Client: How does a small protein cover greasy patches on a target's helices while also satisfying the acids and arginines around them? My target is a CBS domain protein from Pseudonocardiaceae, and the binder is a 64-residue minibinder.

Target sequence: MSPTSTPSAAATTAVREVVDRNLATVEPDATLQDVAEELALDEIGVVVVQHGHEPIGLISERDLVTVLASGGDLETQATDLMTVDLVTAGEDTSVADVGRLMVDARVRHVLVRGPGERDDPDNGPVTGIVSMRDVVRFLLDDLG

Starting binder: PRRLTREEILERLRERRGKEFLYEPKFREFIEYYVENLEASGGNKPKIKIPEELKRALRDFLAQ

The predicted pose of the binder on its target:
């Protein structure tokens, strides 16, 4: 490293510093009506379908718009619509590594997990969510 | 709180997120560019020339 180089905040800042901890959630028996009302809080544009404390799917505002524009109704079950290919990262993952993960996995949201138990350290509770928008905002600020 | 109607839902979604869908490819392009150059610089701030038009467009969009 040259003495004139500036360390990137994106490489040194853990994602826990930028997550949105106000996680919008619904139960598995929820309908799109329930999802829409959670999205009305306008937090990050996605709702997590959770069974207990375990995430089982995501529904985005884009998904909701797509279904409604296609003639779907608000009584459609959330589990019929949700994506189940959830991408997660531990809370100590750097913002840059989360950005790489989003690009490589082609996702717009990453769920952040806190520390797990000793016998299952990678299966901690979901503590928040981070969006591609949030990562871009951080990187632009880091760039100057 | 009362339940939202179909029209109220669609109206809110159009107002908030109308352009973000179009900007997603630019978000992905920017992230990829930044991270590749971060790796090339050994973890230091990228010294690269990100196209000024891209940088400005992203800042303007995020400021809305």
């Amino acid at each position: 490293m040259s003495p004139t180089s500036t360390p990137s905040a994106a490489a040194t800042t853990a994602v826990r510093e930028v997550v949105d901890r106000n996680l919008a959630t619904v139960e598995p028996d929820a309908t799109l009506q329930d999802v829409a009302e959670e999205l009305a809080l306008d937090e990050i544009g996605v709702v997590v379908v959770q069974h207990g404390h375990e995430p089982i799917g995501l529904i985005s505002e884009r998904d909701l718009v797509t279904v409604l524009a296609s003639g779907g109704d608000l009584e459609t079950q959330a589990t019929d619509l949700m994506t189940v290919d959830l991408v997660t990262a531990g809370e100590d993952t750097s913002v840059a590594d989360v950005g790489r993960l989003m690009v490589d996995a082609r996702v717009r949201h990453v769920l952040v997990r806190g520390p797990g138990e000793r016998d299952d350290p990678d299966n901690g509770p979901v503590t928040g969510i981070v969006s591609m928008r949030d990562v871009v905002r951080f990187l632009l600020d880091d760039l100057g | 709180p009362r339940r939202l109607t179909r029209e109220e839902i669609l109206e809110r979604l159009r107002e908030r997120r109308g352009k973000e869908f179009l900007y997603e490819p630019k978000f992905r392009e920017f992230i990829e560019y930044y991270v590749e150059n971060l790796e090339a610089s050994g973890g230091n701030k990228p010294k690269i020339k990100i196209p000024e038009e891209l940088k400005r467009a992203l800042r303007d969009f995020l400021a809305q």

Consultant: Nonpolar side chains gain from burial, while charged ones need water or a partner. This binder lays a long first helix across both kinds of surface, with further contacts from its loops and second helix. Every structure and effect discussed here is a prediction, and none rests on measurement. Each step is compared with the incumbent, the best design so far.

Client: What does G43->F do in the loop between the binder's helices?

Consultant: It ranks about the same. The backbone hydrogen bond to target S8 survives and the new ring meets target A11, while binder K45 stops resting against target D142. The starting design remains the incumbent.

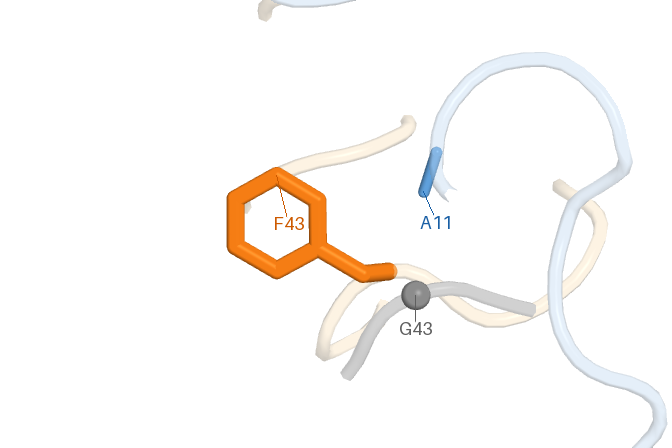
G43->F beside target A11, with the old side chain gray, the new one orange and target residues blue. Only one of the repeated predictions is pictured each time, with dashes for its possible hydrogen bonds; the text follows the consensus of the predictions, so the two can differ.

Client: And L10->Y, in the first helix?

Consultant: The ranking hardly moves, so leucine stays. Either side chain lies against target L68, and the larger ring finds no extra partner. Binder R17 also trades target E61 for V65.

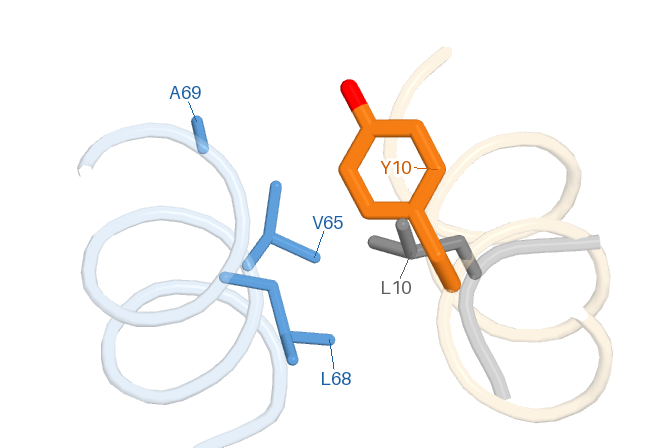
L10->Y with target V65, L68 and A69.

Client: What about adding a charge in the loop with N44->D?

Consultant: It ranks level and is set aside. Aspartate has nearly the shape of asparagine and touches the same target residues, S5 and T6, which seem indifferent to the charge.

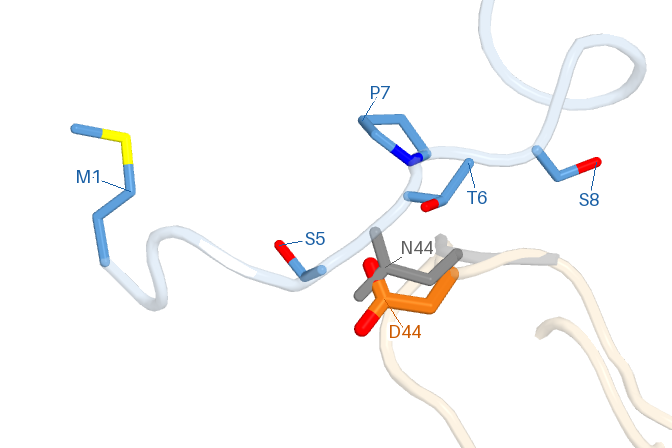
N44->D with target M1 and S5 through S8.

Client: How does E39->V fare, late in the first helix?

Consultant: No real change in binding is predicted. Glutamate forms a salt bridge with target R100, whereas valine makes no lasting contact. The pair may barely repay the cost of shedding water.

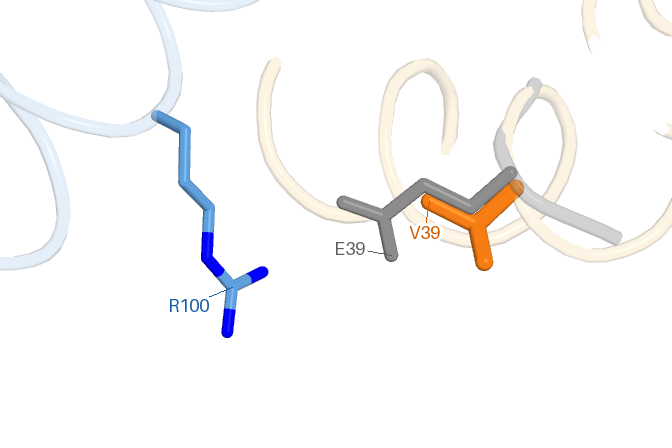
E39->V near target R100.

Client: What happens with R17->P, within that helix?

Consultant: It ties with the incumbent. Proline gives up the salt bridge to target E61, but also removes a positive charge near target R133. Those effects may cancel, and proline's usual strain on a helix does not show in the ranking.

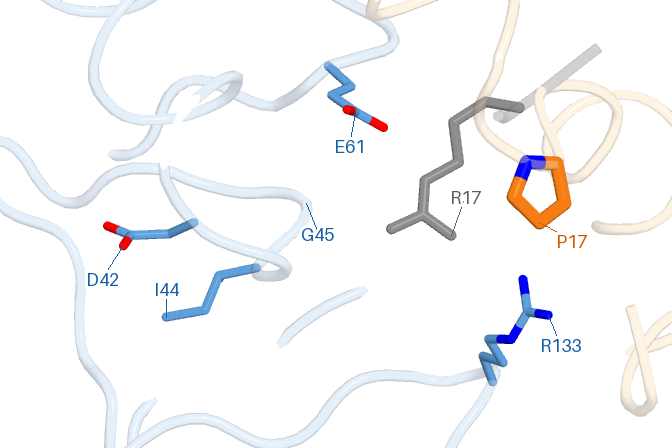
R17->P with target D42, I44, G45, E61 and R133.

Client: And R28->V, farther along?

Consultant: Its rank is essentially unchanged. Valine keeps arginine's contacts with target V103 and M132 and removes the like charge near target R106, which suggests that this repulsion costs little.

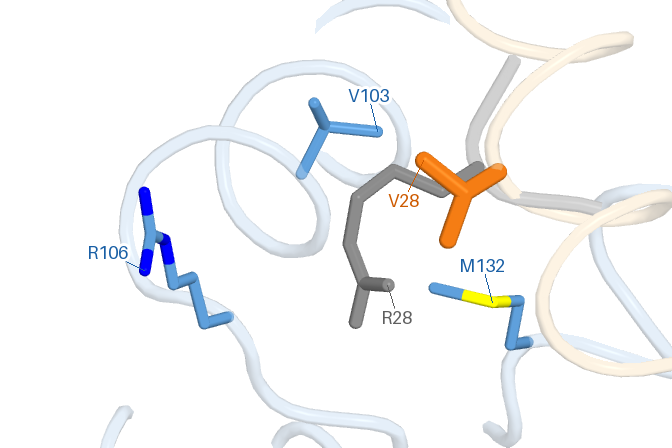
R28->V with target V103, R106 and M132.

Client: What if R16->G strips a side chain from the first helix?

Consultant: The design ranks much as before. It loses arginine's hydrogen bond to the target L39 backbone, and the salt bridges from both binder R16 and R17 to target E61. The contacts do not explain why this is tolerated.

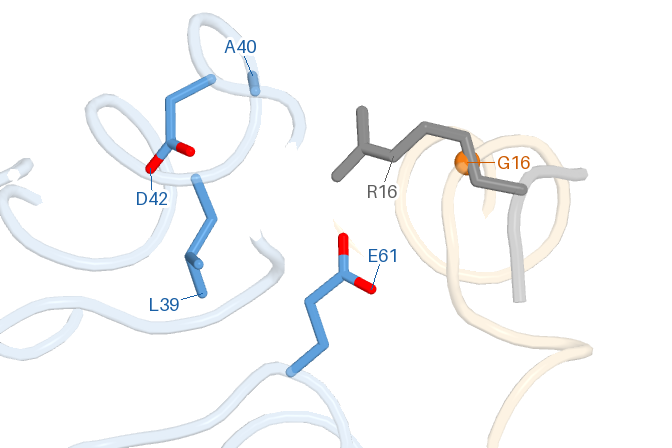
R16->G with target L39, A40, D42 and E61.

Client: How about more bulk early in that helix, with I9->W?

Consultant: It comes out about even. Isoleucine touches target A36, L68 and L74; tryptophan leaves L68, reaches target E37 and A40, and hydrogen-bonds to target Q33. Binder L4 and R6 lose hydrogen bonds to target E37 and G72, respectively, so the ring may gain at its neighbors' expense.

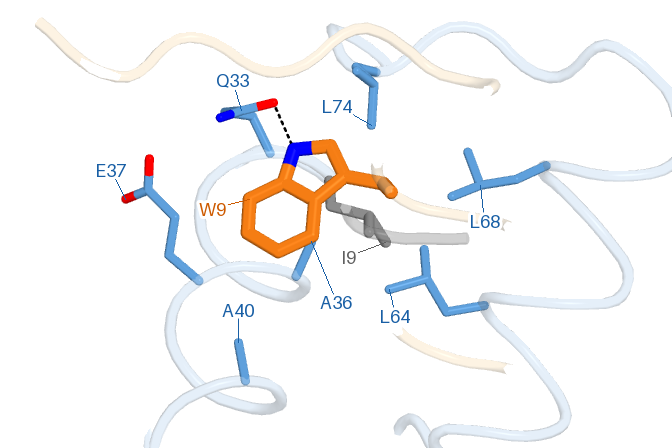
I9->W with target Q33, A36, E37, A40, L64, L68 and L74.

Client: And L13->I, one turn along?

Consultant: This step leaves the rank about where it is. Both isomers sit against target E61, L64 and V65, offering similar nonpolar surface. The starting design is still the incumbent.

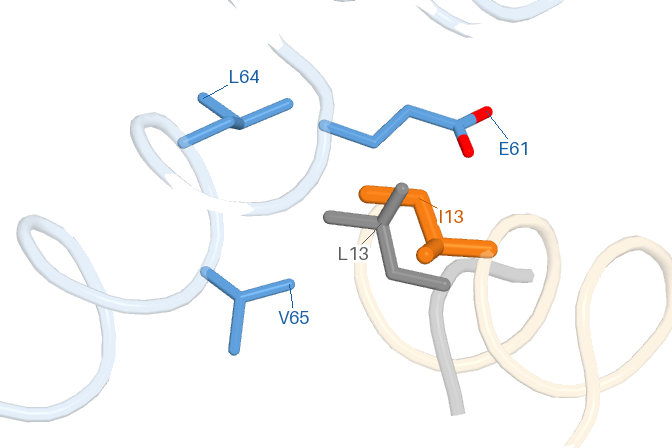
L13->I with target E61, L64 and V65.

Client: What does the neutral amide of E39->Q do?

Consultant: It ranks alongside the incumbent. The salt bridge to target R100 dwindles to a glancing touch. Taken with valine, this suggests that the charge at binder position 39 is dispensable.

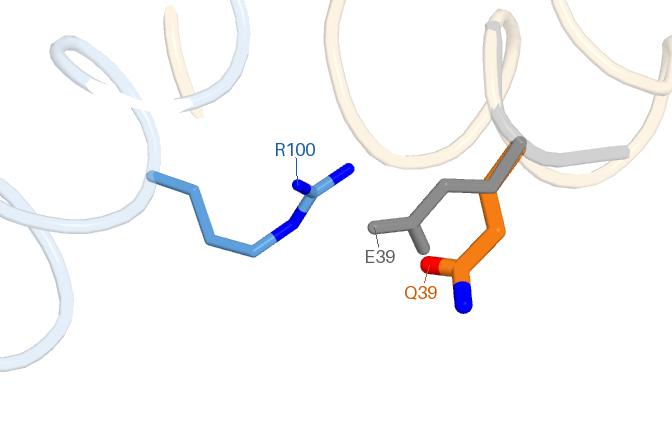
E39->Q near target R100.

Client: And shortening an acid in the first helix, E20->D?

Consultant: Predicted binding holds steady. Aspartate still pairs with target R133, although binder R17 loses its bridge to target E61. Either acid seems long enough, and glutamate stays.

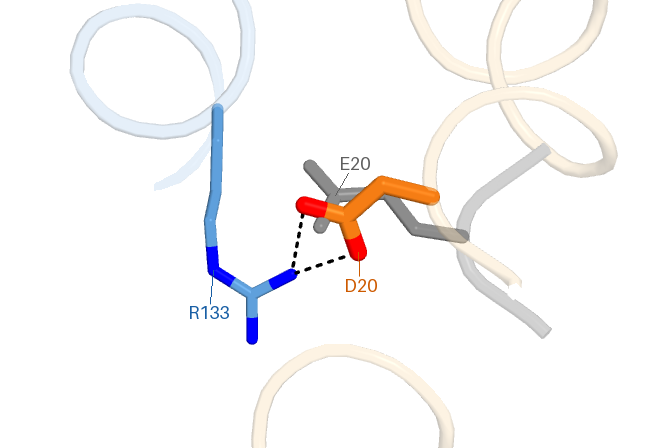
E20->D near target R133.

Client: What about K45->Q in the loop?

Consultant: It ranks neither higher nor lower, and is not kept. Glutamine lies less snugly against target D142, but the hydrogen bonds to the backbones of target T6 and D142 persist. Neither requires a positive charge.

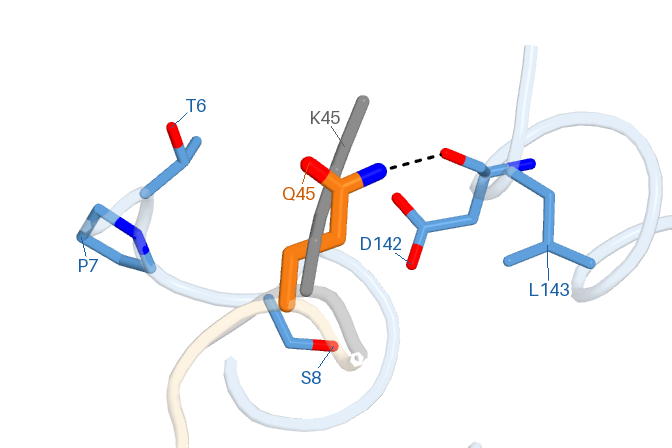
K45->Q with target T6, P7, S8, D142 and L143.

Client: How does L62->F fare in the second helix?

Consultant: It ranks better and becomes the incumbent. Leucine touches target R133, V136 and R137; phenylalanine keeps these and reaches target L140. A broad ring plausibly covers this mix of aliphatic side chains and arginine stems more fully. Binder E20 and F61 also settle against target R133, and binder L58 against target V136. In exchange, binder R28 leaves target M132, and binder R59 loses its hydrogen bond to the target L140 backbone.

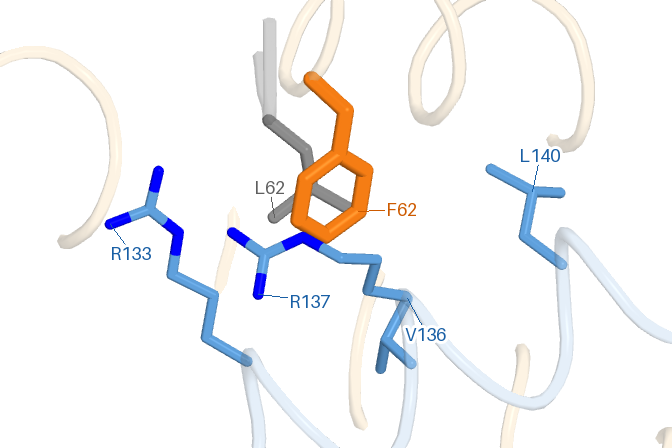
L62->F with target R133, V136, R137 and L140.

Client: With binder F62 in place, what does L13->I do?

Consultant: Here it is predicted to boost binding, and it is carried forward. Isoleucine meets the same target E61, L64 and V65 as leucine, while binder L10 gains contact with target V65. Branching nearer the backbone may adjust the local fit. Since the same edit is neutral in the starting design, the benefit appears to depend on context, though the contacts show no direct link to binder F62.

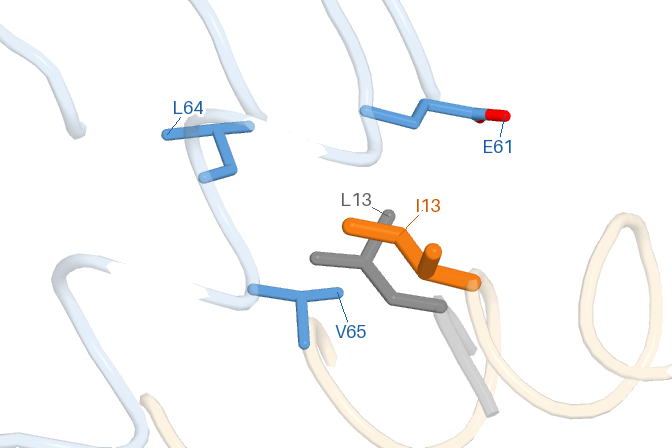
L13->I in the binder carrying F62, with target E61, L64 and V65.

Client: And R6->A, at the start of the first helix?

Consultant: The two designs rank about equally, so arginine stays. Its hydrogen bonds to the backbones of target L68 and G72 give way to a small nonpolar contact with L68, and binder L4 lets go of target E37. These links may contribute little overall.

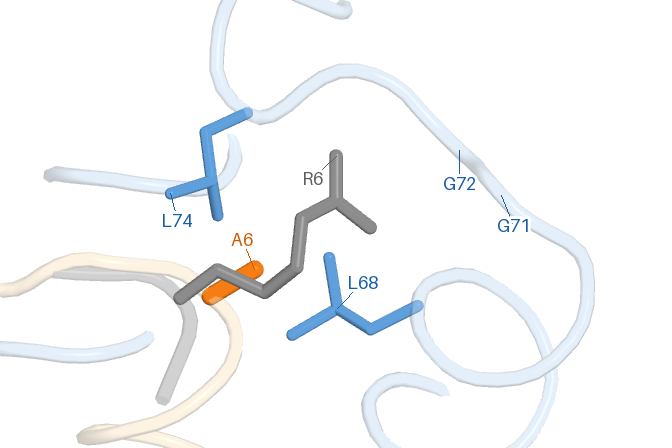
R6->A with target L68, G71, G72 and L74.

Client: What about R17->H?

Consultant: That ranks worse and is dropped. In the incumbent, arginine hydrogen-bonds to the target E43 backbone and pairs with target E61. The shorter, mostly neutral histidine touches and hydrogen-bonds to E61 alone, and binder F21 loses its contact with E61 and its backbone hydrogen bond to target R62. Proline loses the salt bridge without penalty in the starting design, so the cost may lie in this wider network, which the start lacks.

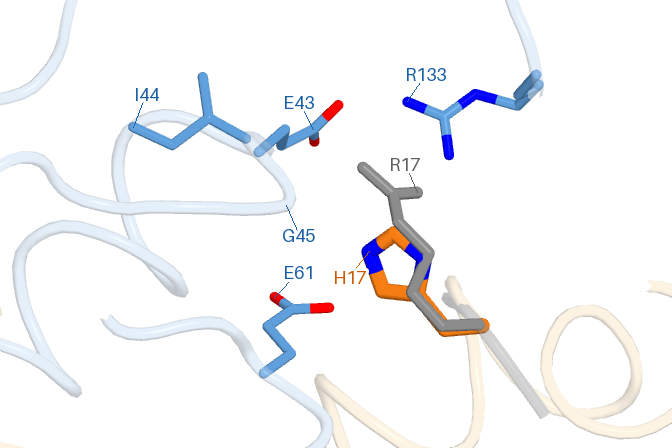
R17->H with target E43, I44, G45, E61 and R133.

Client: How does L10->I compare?

Consultant: It makes no clear difference to the rank, and leucine is retained. Isoleucine holds target L68 but loses target V65, while binder R6 picks up target G71, perhaps an even trade.

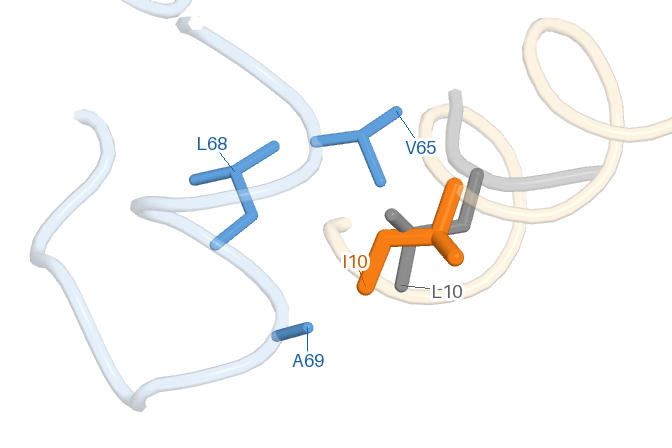
L10->I with target V65, L68 and A69.

Client: And P46->E, in the loop between the helices?

Consultant: The design ranks higher and takes over as incumbent. Proline has no persistent partner, whereas glutamate lies against target T6 and hydrogen-bonds to it. Binder N44 gains a hydrogen bond to the T6 backbone, and binder K45 a salt bridge to target D142, though binder I50 and L58 lose touch with target L143 and L140, respectively. The gain could come from the new hydrogen-bond acceptor, from freeing the loop of proline's rigid ring, or both.

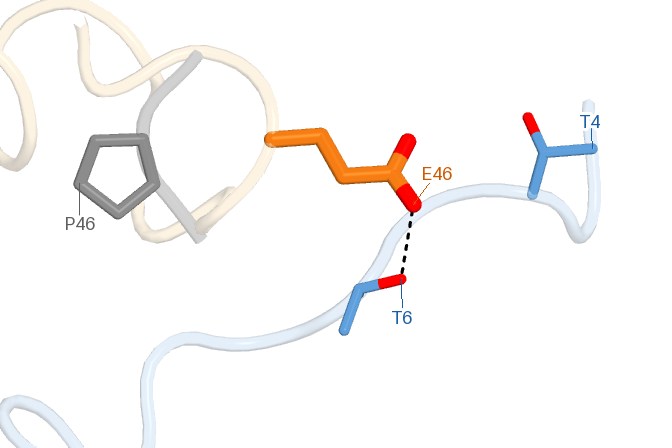
P46->E with target T4 and T6, the old binder overlaid on the new pose.

Client: What does K55->L do in the second helix?

Consultant: It ranks on a par with the incumbent and is left out. Both side chains only graze target L140 and L143, so leucine probably buries little surface, even though binder L58 regains target L140.

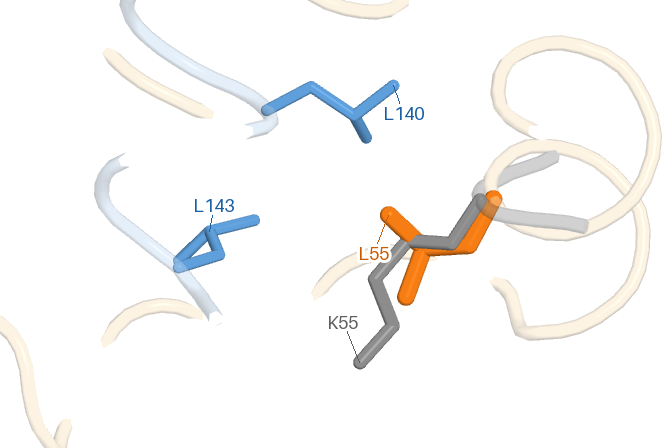
K55->L with target L140 and L143.

Client: Which design is best overall?

Consultant: The one carrying L62->F, L13->I and P46->E. It ranks far better than the start, and its interface is predicted with confidence.

Final binder: PRRLTREEILERIRERRGKEFLYEPKFREFIEYYVENLEASGGNKEKIKIPEELKRALRDFFAQ

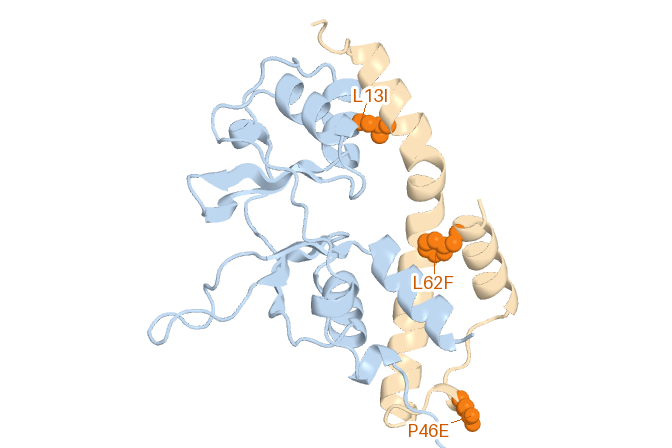
The final complex, with the target pale blue, the binder pale orange and the side chains changed by L13->I, P46->E and L62->F as orange spheres.

Client: So what does this target want from a binder?

Consultant: The predictions favor well-fitted nonpolar side chains on two patches. Binder I9, L10 and I13 cover the one around target L64, V65 and L68, with isoleucine preferred at 13 once binder F62 is present. Binder F27, F30, I31 and Y34 cover the target helix from M132 to L143, joined by an aromatic ring at binder position 62. Those four central residues are never edited, so their role is inferred from contacts alone.

Around the patches, the predictions favor polar partners: arginine at binder position 17, reaching target E43 and E61, and glutamate at binder position 46, in a loop that hydrogen-bonds along target T6 and S8. Binder E20 pairs with target R133, and binder E24 with target R62 and R108.

They argue against histidine at binder position 17, and show no reward for extra bulk at 9, 10 or 43, or for leucine at 55. Avoid assuming that every salt bridge matters, or that an edit behaves the same way in every background.